Biochemist: How does a nanobody grip a surface where acidic and basic side chains lie among exposed leucines, prolines and aromatic rings? That is the problem at this site on Leptospira flagellar assembly protein FlaA.

The target: MNLKKITICLGFILSFSSLLSLPRPHNPDELGSVQILRSALAMDNHYLLYLVEDFEGERPWDFYRVDSFLAQTQFAASIAKSEAFQEETKLIRESGYPNLENQTSFLLQSYVENPRLDHWEIRPKEPILLPLGMPIQGILWVYSEGHHINLSMGLSQKKSKDLYFDLGTLNFVGWRRLEFRINLPRENTRLIQSMSFPISFASFRLKSLASQKKGEFHLYFDNLCFVIDKRTFSYPGSEVNDTWGNKR

The starting nanobody: QVQLQESGGGLVQPGGSLRLSCAASGFTIRISQMSWVRQAPGEGREWVSVISSHPRFTYYVDSVKGRFTIARDNVKNTLYLLMDSLKSDDTAVYYCAKLHLTRDGDIHYYWGQGTQVTVSS

A model of the two together, with the target as the first chain:
Amino acid sequence: MNLKKITICLGFILSFSSLLSLPRPHNPDELGSVQILRSALAMDNHYLLYLVEDFEGERPWDFYRVDSFLAQTQFAASIAKSEAFQEETKLIRESGYPNLENQTSFLLQSYVENPRLDHWEIRPKEPILLPLGMPIQGILWVYSEGHHINLSMGLSQKKSKDLYFDLGTLNFVGWRRLEFRINLPRENTRLIQSMSFPISFASFRLKSLASQKKGEFHLYFDNLCFVIDKRTFSYPGSEVNDTWGNKR
Amino acid sequence: QVQLQESGGGLVQPGGSLRLSCAASGFTIRISQMSWVRQAPGEGREWVSVISSHPRFTYYVDSVKGRFTIARDNVKNTLYLLMDSLKSDDTAVYYCAKLHLTRDGDIHYYWGQGTQVTVSS
Repeated sequence: MNLKKITICLGFILSFSSLLSLPRPHNPDELGSVQILRSALAMDNHYLLYLVEDFEGERPWDFYRVDSFLAQTQFAASIAKSEAFQEETKLIRESGYPNLENQTSFLLQSYVENPRLDHWEIRPKEPILLPLGMPIQGILWVYSEGHHINLSMGLSQKKSKDLYFDLGTLNFVGWRRLEFRINLPRENTRLIQSMSFPISFASFRLKSLASQKKGEFHLYFDNLCFVIDKRTFSYPGSEVNDTWGNKR
Repeated sequence: QVQLQESGGGLVQPGGSLRLSCAASGFTIRISQMSWVRQAPGEGREWVSVISSHPRFTYYVDSVKGRFTIARDNVKNTLYLLMDSLKSDDTAVYYCAKLHLTRDGDIHYYWGQGTQVTVSS
């Protein structure tokens, strides 16, 4: 295997002012956040850590600038990550994924042409079905190079408008553990309980901010996880709806 | 191209065992929701077992609980149904199915050709 270190992340060089400009409250250190999650999973049998995507190349993804051409993606050799990432990887393995390898990350390459207008969609070719239960928290590891680009995530459900959750601005340098709460509207939770309309992961979205400079940018994603409250979890033995596909 | 090929069916006496296999190609079984579905003569389809991408999320219809085990081998990209203590009521064509979720939220399935299981005294 060739070692390709084309973009060396100096994850320890973060602008202090860039960190202070983030719209959300200050975060605890990442290792502390992982230990809190570990404790919650150990003490409460109702929560499940679900690995949605490990970005090891088994699932096809699309990345494109909206109303434009397809941007570049690849599953690239992982840039070295923190102790917190390694500890969370161990937690994920213990949670039912003992063969998680973490050899690759999802490399996203594109070009900002118009900072005010440019936006992108990053999506699996097929939406990823979540297990039944209540998704309450999402976790994504992101490598950035100080971009003034906002990241959000979409969940979809049949007969409902897609729901988007703000993960914040990627104006940090290096790897960060982004976590976000999922507070589903009451109507969506009712549909989950009906077992006919499960929740799926639909996409990520990027939106350039006016302060972003034109030019090429790179991002890496790794280990998309959800925390699921499984008190009502059950996969039905029957179909989840009665609209069968044309593949009979 | 998603393809599913079942095998391992046959004629067996009551109380016997069989292992059904479903070789998958065109997708990765590890990240997929997979199912076994059966159709007895003159009856509708019955979901026998489901396994999600998370290994701790499995389902069995009540009539097979404790007798059947769904499993997958991610290296061979193959789904299994281990059937023990077979009864005449288990006689059916058994299908392997892969869930396909469209962007519109519709659930469709890719189906295999089926394999006949006959349990006769």

Structural biologist: It has to cover nonpolar patches while leaving charges paired or solvated. All structures and outcomes here are computed predictions, with nothing measured. Numbering runs sequentially along each chain, without an antibody scheme. Each step alters the best binder so far, the parent, and is compared with it.

Biochemist: Start with F57Y and H108Y. In CDR2, F57 rests against target L48 and P131; in CDR3, H108 has no steady partner.

Structural biologist: The pair is predicted to be tolerated, without gain, so the parent stays. Y57 keeps both contacts, reaches target K230 and hydrogen-bonds to the L132 backbone, while Y108 remains unengaged. Binder Y59 loses target G237, perhaps offsetting those additions.

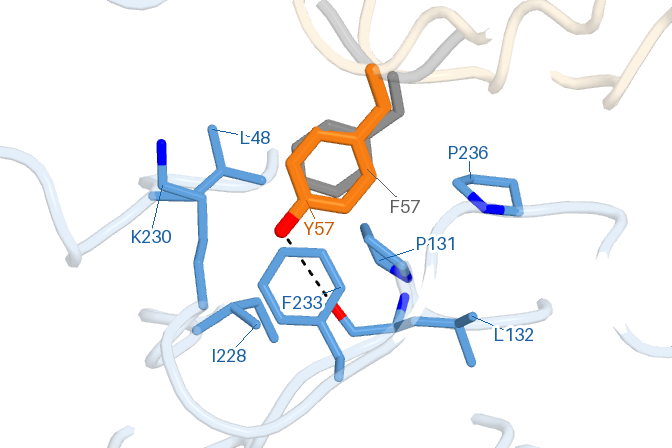
F57Y, with the old side chain gray, the new one orange, and target residues including L48, P131, L132 and K230 blue. In every panel, a dashed line is a polar contact in that particular model; the text goes by what most predictions agree on, which may be fewer bonds.

Biochemist: What about I31V in CDR1, where isoleucine leans on target R59?

Structural biologist: Predicted binding is essentially unchanged, and it isn't adopted. Valine still meets R59, suggesting the extra carbon is dispensable, though framework W47 loses target W244.

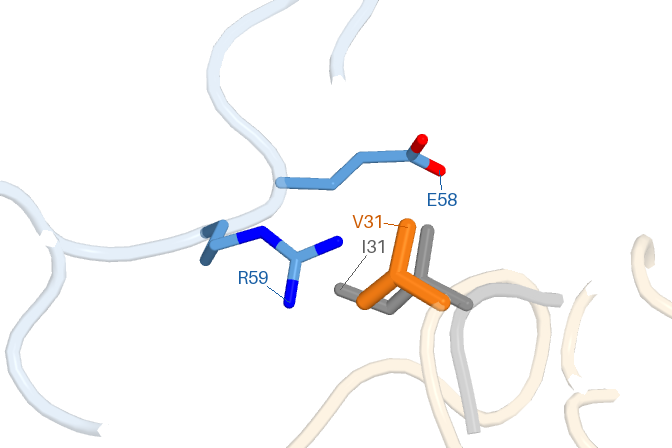
I31V beside target E58 and R59.

Biochemist: And I31D, facing that same arginine?

Structural biologist: It is predicted to be severely damaging and is dropped. No reliable pose emerges. Possibly aspartate sacrifices nonpolar contact and is repelled by nearby target E58.

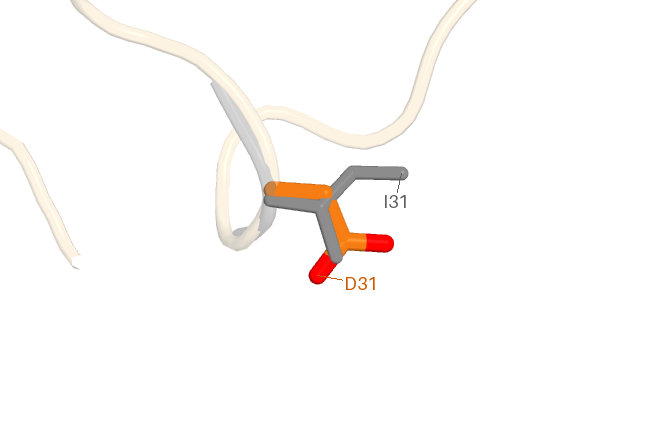
I31D, with the old binder laid onto the new pose and no target residue close enough to draw.

Biochemist: R30 in CDR1 forms salt bridges with target D54 and E58. What does R30Y do?

Structural biologist: It underperforms in silico, so arginine stays. Tyrosine only grazes D54, and binder W47 and Y109 lose target W244. A neutral ring probably cannot replace a positive charge against this acidic patch.

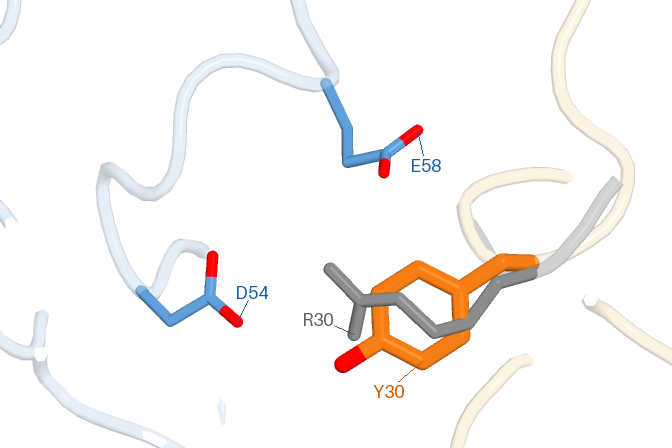
R30Y beside target D54 and E58.

Biochemist: Take H54G with R103W. H54 in CDR2 touches target L48, Y50 and Y97 and hydrogen-bonds to the S95 backbone. R103 in CDR3 lies against target P127 and like-charged R123, bonding to the P124 and A202 backbones.

Structural biologist: Together they are predicted to be tolerated, leaving the parent in place. The pose shifts: G54 just brushes the target tyrosines, while W103 spreads over target R123 through P127 and A202, bonding to the K125 backbone. Binder K98 loses its salt bridge to target E126. Gains and losses may cancel.

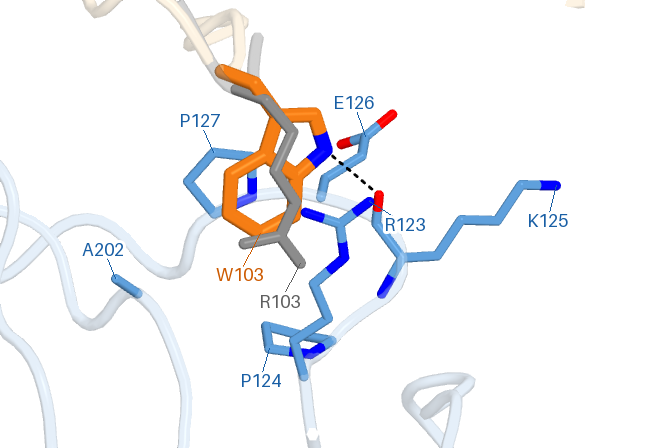
R103W with target R123 through P127 and A202.

Biochemist: Suppose that arginine changes through R103V, alongside L101F. In CDR3, L101 covers target P127 and L129.

Structural biologist: That is predicted to impair binding greatly and is discarded. With no trustworthy pose, I can only suggest that phenylalanine fits poorly or valine cannot reach the backbone groups arginine held.

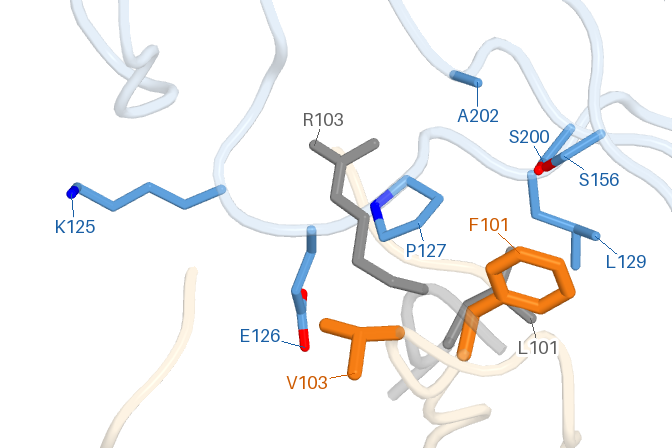
L101F and R103V near target P127, L129 and A202.

Biochemist: How about L99F and G105K, also in CDR3? L99 contacts target L129, and G105 skims target K158.

Structural biologist: They come out level in silico, so neither is kept. In a shifted pose, F99 adds target P198. K105 contacts target Q157 and K158, bonds to the Q157 and S160 backbones, and pairs with D162. Losses elsewhere, including binder L101 leaving target P127, may balance this.

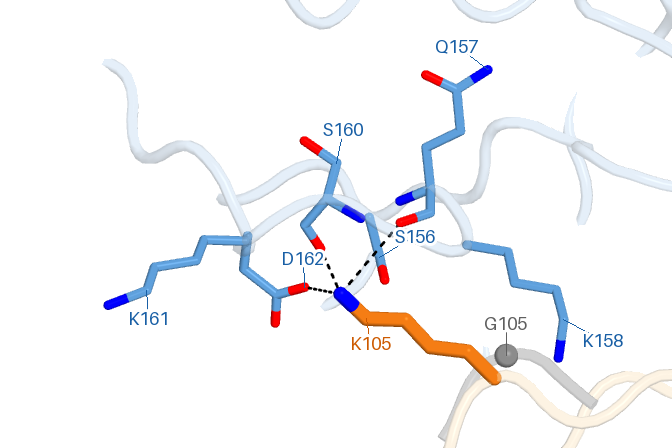
G105K among target Q157, K158, S160 and D162.

Biochemist: Then L101E with T102V? The leucine sits on target P127 and L129; the threonine hardly reaches P127.

Structural biologist: This pair is predicted to be damaging and is set aside. The pose is uncertain. Putting a carboxylate on a nonpolar patch is plausibly costly, but the replacements aren't separated.

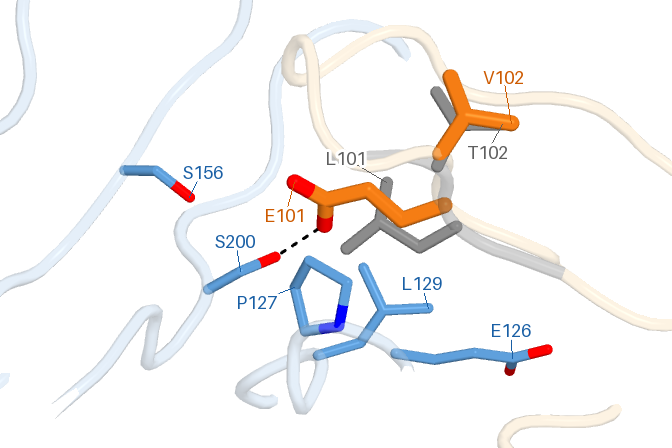
L101E and T102V near target E126, P127 and L129.

Biochemist: R103W returns, now with K98Y in CDR3. R103 holds target backbone, and K98 pairs with target E126.

Structural biologist: The combination underperforms in silico, and the parent stands. There is no dependable pose to read. Since W103 is tolerated alongside G54, I suspect the missing lysine charge, though K98Y isn't isolated.

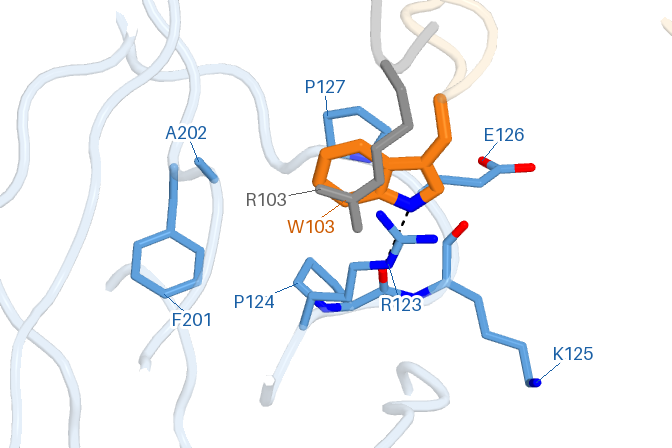
R103W near target R123, E126, P127 and A202.

Biochemist: What of H54N alone, where histidine meets target L48, Y50, S95 and Y97?

Structural biologist: It is predicted to improve binding and gives the new parent. N54 hydrogen-bonds to target Y97 and the L49 and S95 backbones, while touching Y50 and Y97. The pose shifts, bringing binder F57 onto target Y50 and I228. The smaller side chain may simply fit better, so the bonds need not be the whole reason.

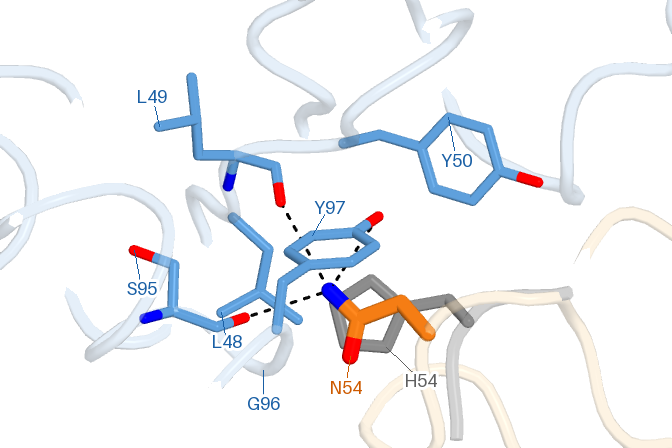
H54N among target L49, Y50, S95 and Y97.

Biochemist: On that parent, consider R56Y and R103T. In CDR2, R56 contacts target L48 and S95 and bonds to the E94 backbone; R103 still holds target P124 and A202.

Structural biologist: Binding is predicted to be badly impaired, so both arginines stay. No convincing pose results. Losing long hydrogen-bond donors could loosen both loops, but I cannot apportion the blame.

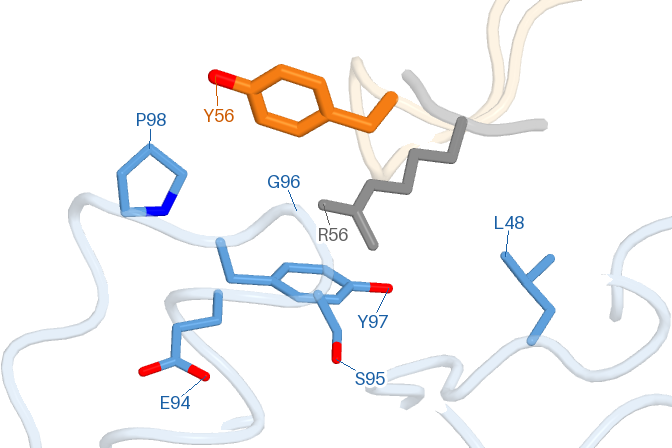
R56Y near target L48, E94, S95 and Y97.

Biochemist: And R56H at that same spot, with S53G? Binder S53 hydrogen-bonds to target Y50.

Structural biologist: They are predicted to be damaging and aren't retained. G53 has no steady contact, and H56 only brushes target G96 and Y97. As the pose moves, binder N54 loses its bonds to target backbone, suggesting that its neighbours help position it.

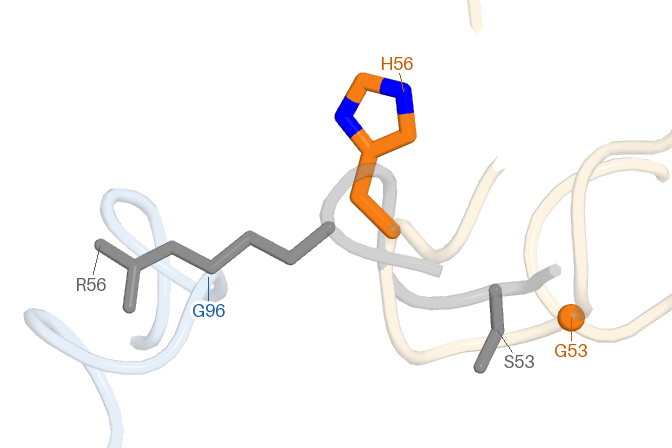
R56H and S53G near target G96, with the old binder laid onto the new pose.

Biochemist: Next, N54L with T102D. N54 bonds to target L49, S95 and Y97, while T102 grazes target P127.

Structural biologist: This design outperforms the parent in silico and takes its place. L54 nestles against target L51 and Y97; D102 still scarcely meets P127. The pose shifts, bringing binder V50 onto target V240 and W244, while binder S53 loses its bond to target Y50. Nonpolar burial may outweigh the lost hydrogen bonds, although D102 could contribute too.

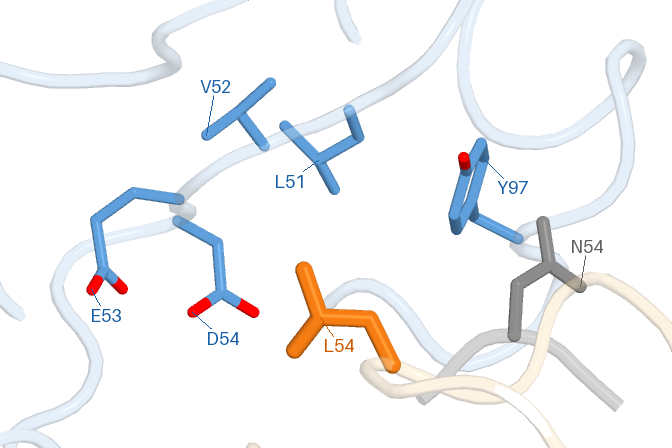
N54L near target L51 and Y97, with the old binder laid onto the new pose.

Biochemist: What happens with S52T and L101V? S52 in CDR2 has no stable partner, and L101 covers target P127 and L129.

Structural biologist: They underperform heavily in silico and are dropped. T52 reaches target Y50 and V101 keeps leucine's partners, but the binder moves, its W47 and V50 losing target W244 and V240 respectively. Branching close to the backbone may disturb how the loops sit.

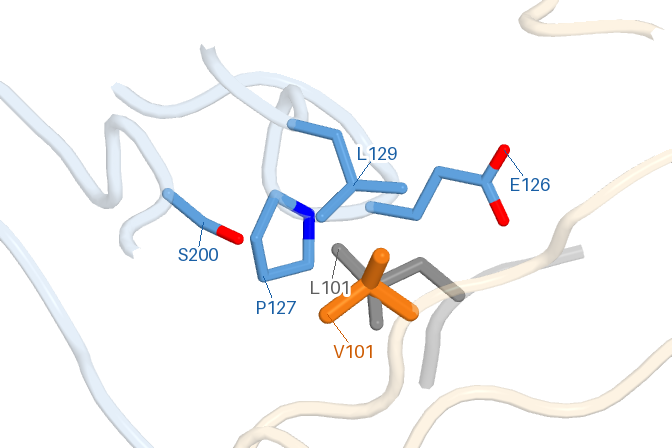
L101V beside target P127 and L129.

Biochemist: Now F57Y with L99W. Here F57 touches target L48, Y50 and E239, and L99 touches target L129.

Structural biologist: The pair is predicted to be strongly damaging, so the parent holds. Y57 contacts target L48 and P131, and W99 adds target M195. Again the pose shifts, and binder W47 and V50 lose those same partners. Tryptophan may be too bulky, but Y57's earlier tolerance on another parent doesn't clear it.

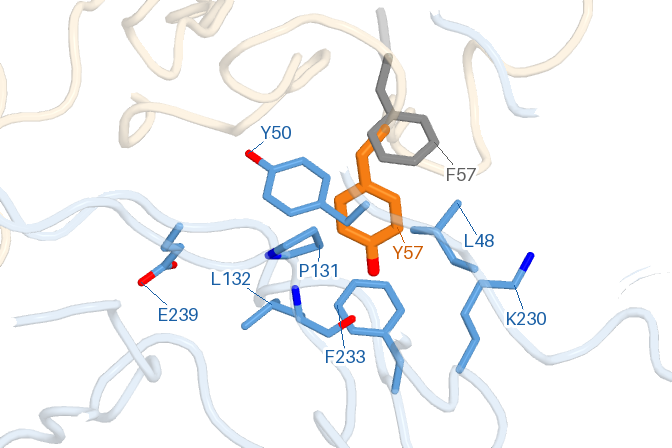
F57Y near target L48, Y50, P131 and E239.

Biochemist: Back in CDR1, take T28Y with I31V. Both old residues touch target E58, and I31 also touches R59.

Structural biologist: These are predicted to be advantageous, and both carry forward. Y28 lies against E58; V31 keeps its partners, and its backbone now hydrogen-bonds to target R59. The loop may settle more snugly. I31V alone is neutral on the starting design, so the gain could reflect tyrosine, the pairing or the changed parent.

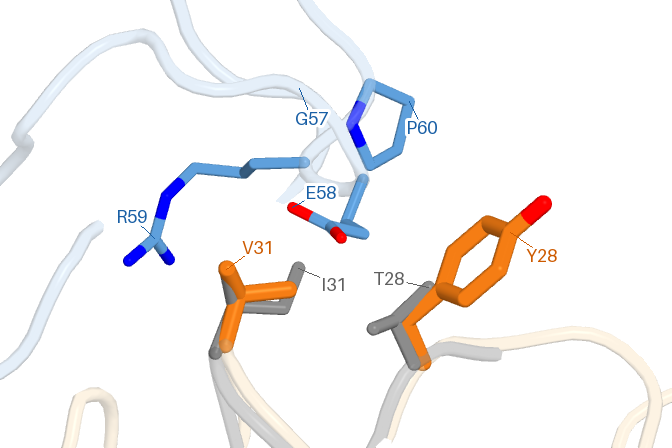
T28Y and I31V beside target E58 and R59.

Biochemist: And L101Y with R103H? Leucine still covers target P127 and L129, and arginine bonds to the target's P124 and A202 backbones.

Structural biologist: They are predicted to impair binding sharply and are not kept. Y101 adds target S200; H103 bonds to target R123 and the K125 backbone instead of arginine's backbone partners. That trade or the bulkier tyrosine may be costly, but the contacts don't explain so large a drop.

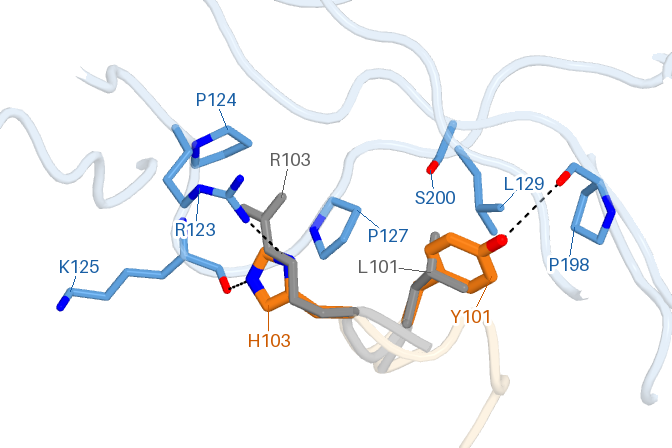
L101Y and R103H among target R123, K125, P127, L129 and S200.

Biochemist: Which design comes out best overall?

Structural biologist: The one carrying T28Y, I31V, H54L and T102D. It far outperforms the start in silico, with a confidently modelled interface.

Its sequence: QVQLQESGGGLVQPGGSLRLSCAASGFYIRVSQMSWVRQAPGEGREWVSVISSLPRFTYYVDSVKGRFTIARDNVKNTLYLLMDSLKSDDTAVYYCAKLHLDRDGDIHYYWGQGTQVTVSS

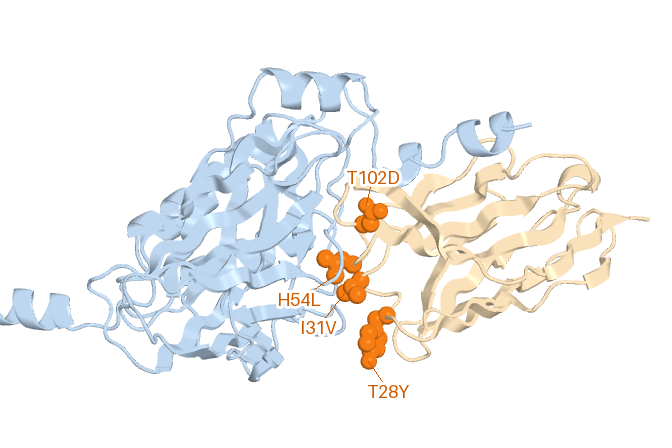
The whole final complex, with the target pale blue, the binder pale orange and side chains differing from the start as orange spheres.

Biochemist: So what does this target want from a binder?

Structural biologist: The predictions favor paired charges around well-fitted nonpolar contacts. In CDR1, that means R30 against target D54 and E58, flanked by aromatic Y28 and a compact hydrophobic residue at 31. In CDR2, they favor leucine at 54 against target L51 and Y97, at least alongside D102, with asparagine a polar alternative that beats histidine. Binder R56 reaches target backbone, F57 covers target L48, Y50 and P131, and binder W47, Y109 and V50 cover target W244 and V240.

In CDR3, they favor K98 opposite target E126, leucine at 101 over target P127 and L129, and R103 bonding to backbone despite the nearby positive charge. Binder H100 and D106 also engage target E126 and K158, though neither is varied.

They disfavor aspartate at binder position 31 and losing the charge at 30. From paired replacements, they also caution against changing binder R56, K98 or L101, or shortening R103. Added contacts alone bring no reliable predicted gain when the binder gives up others to make them.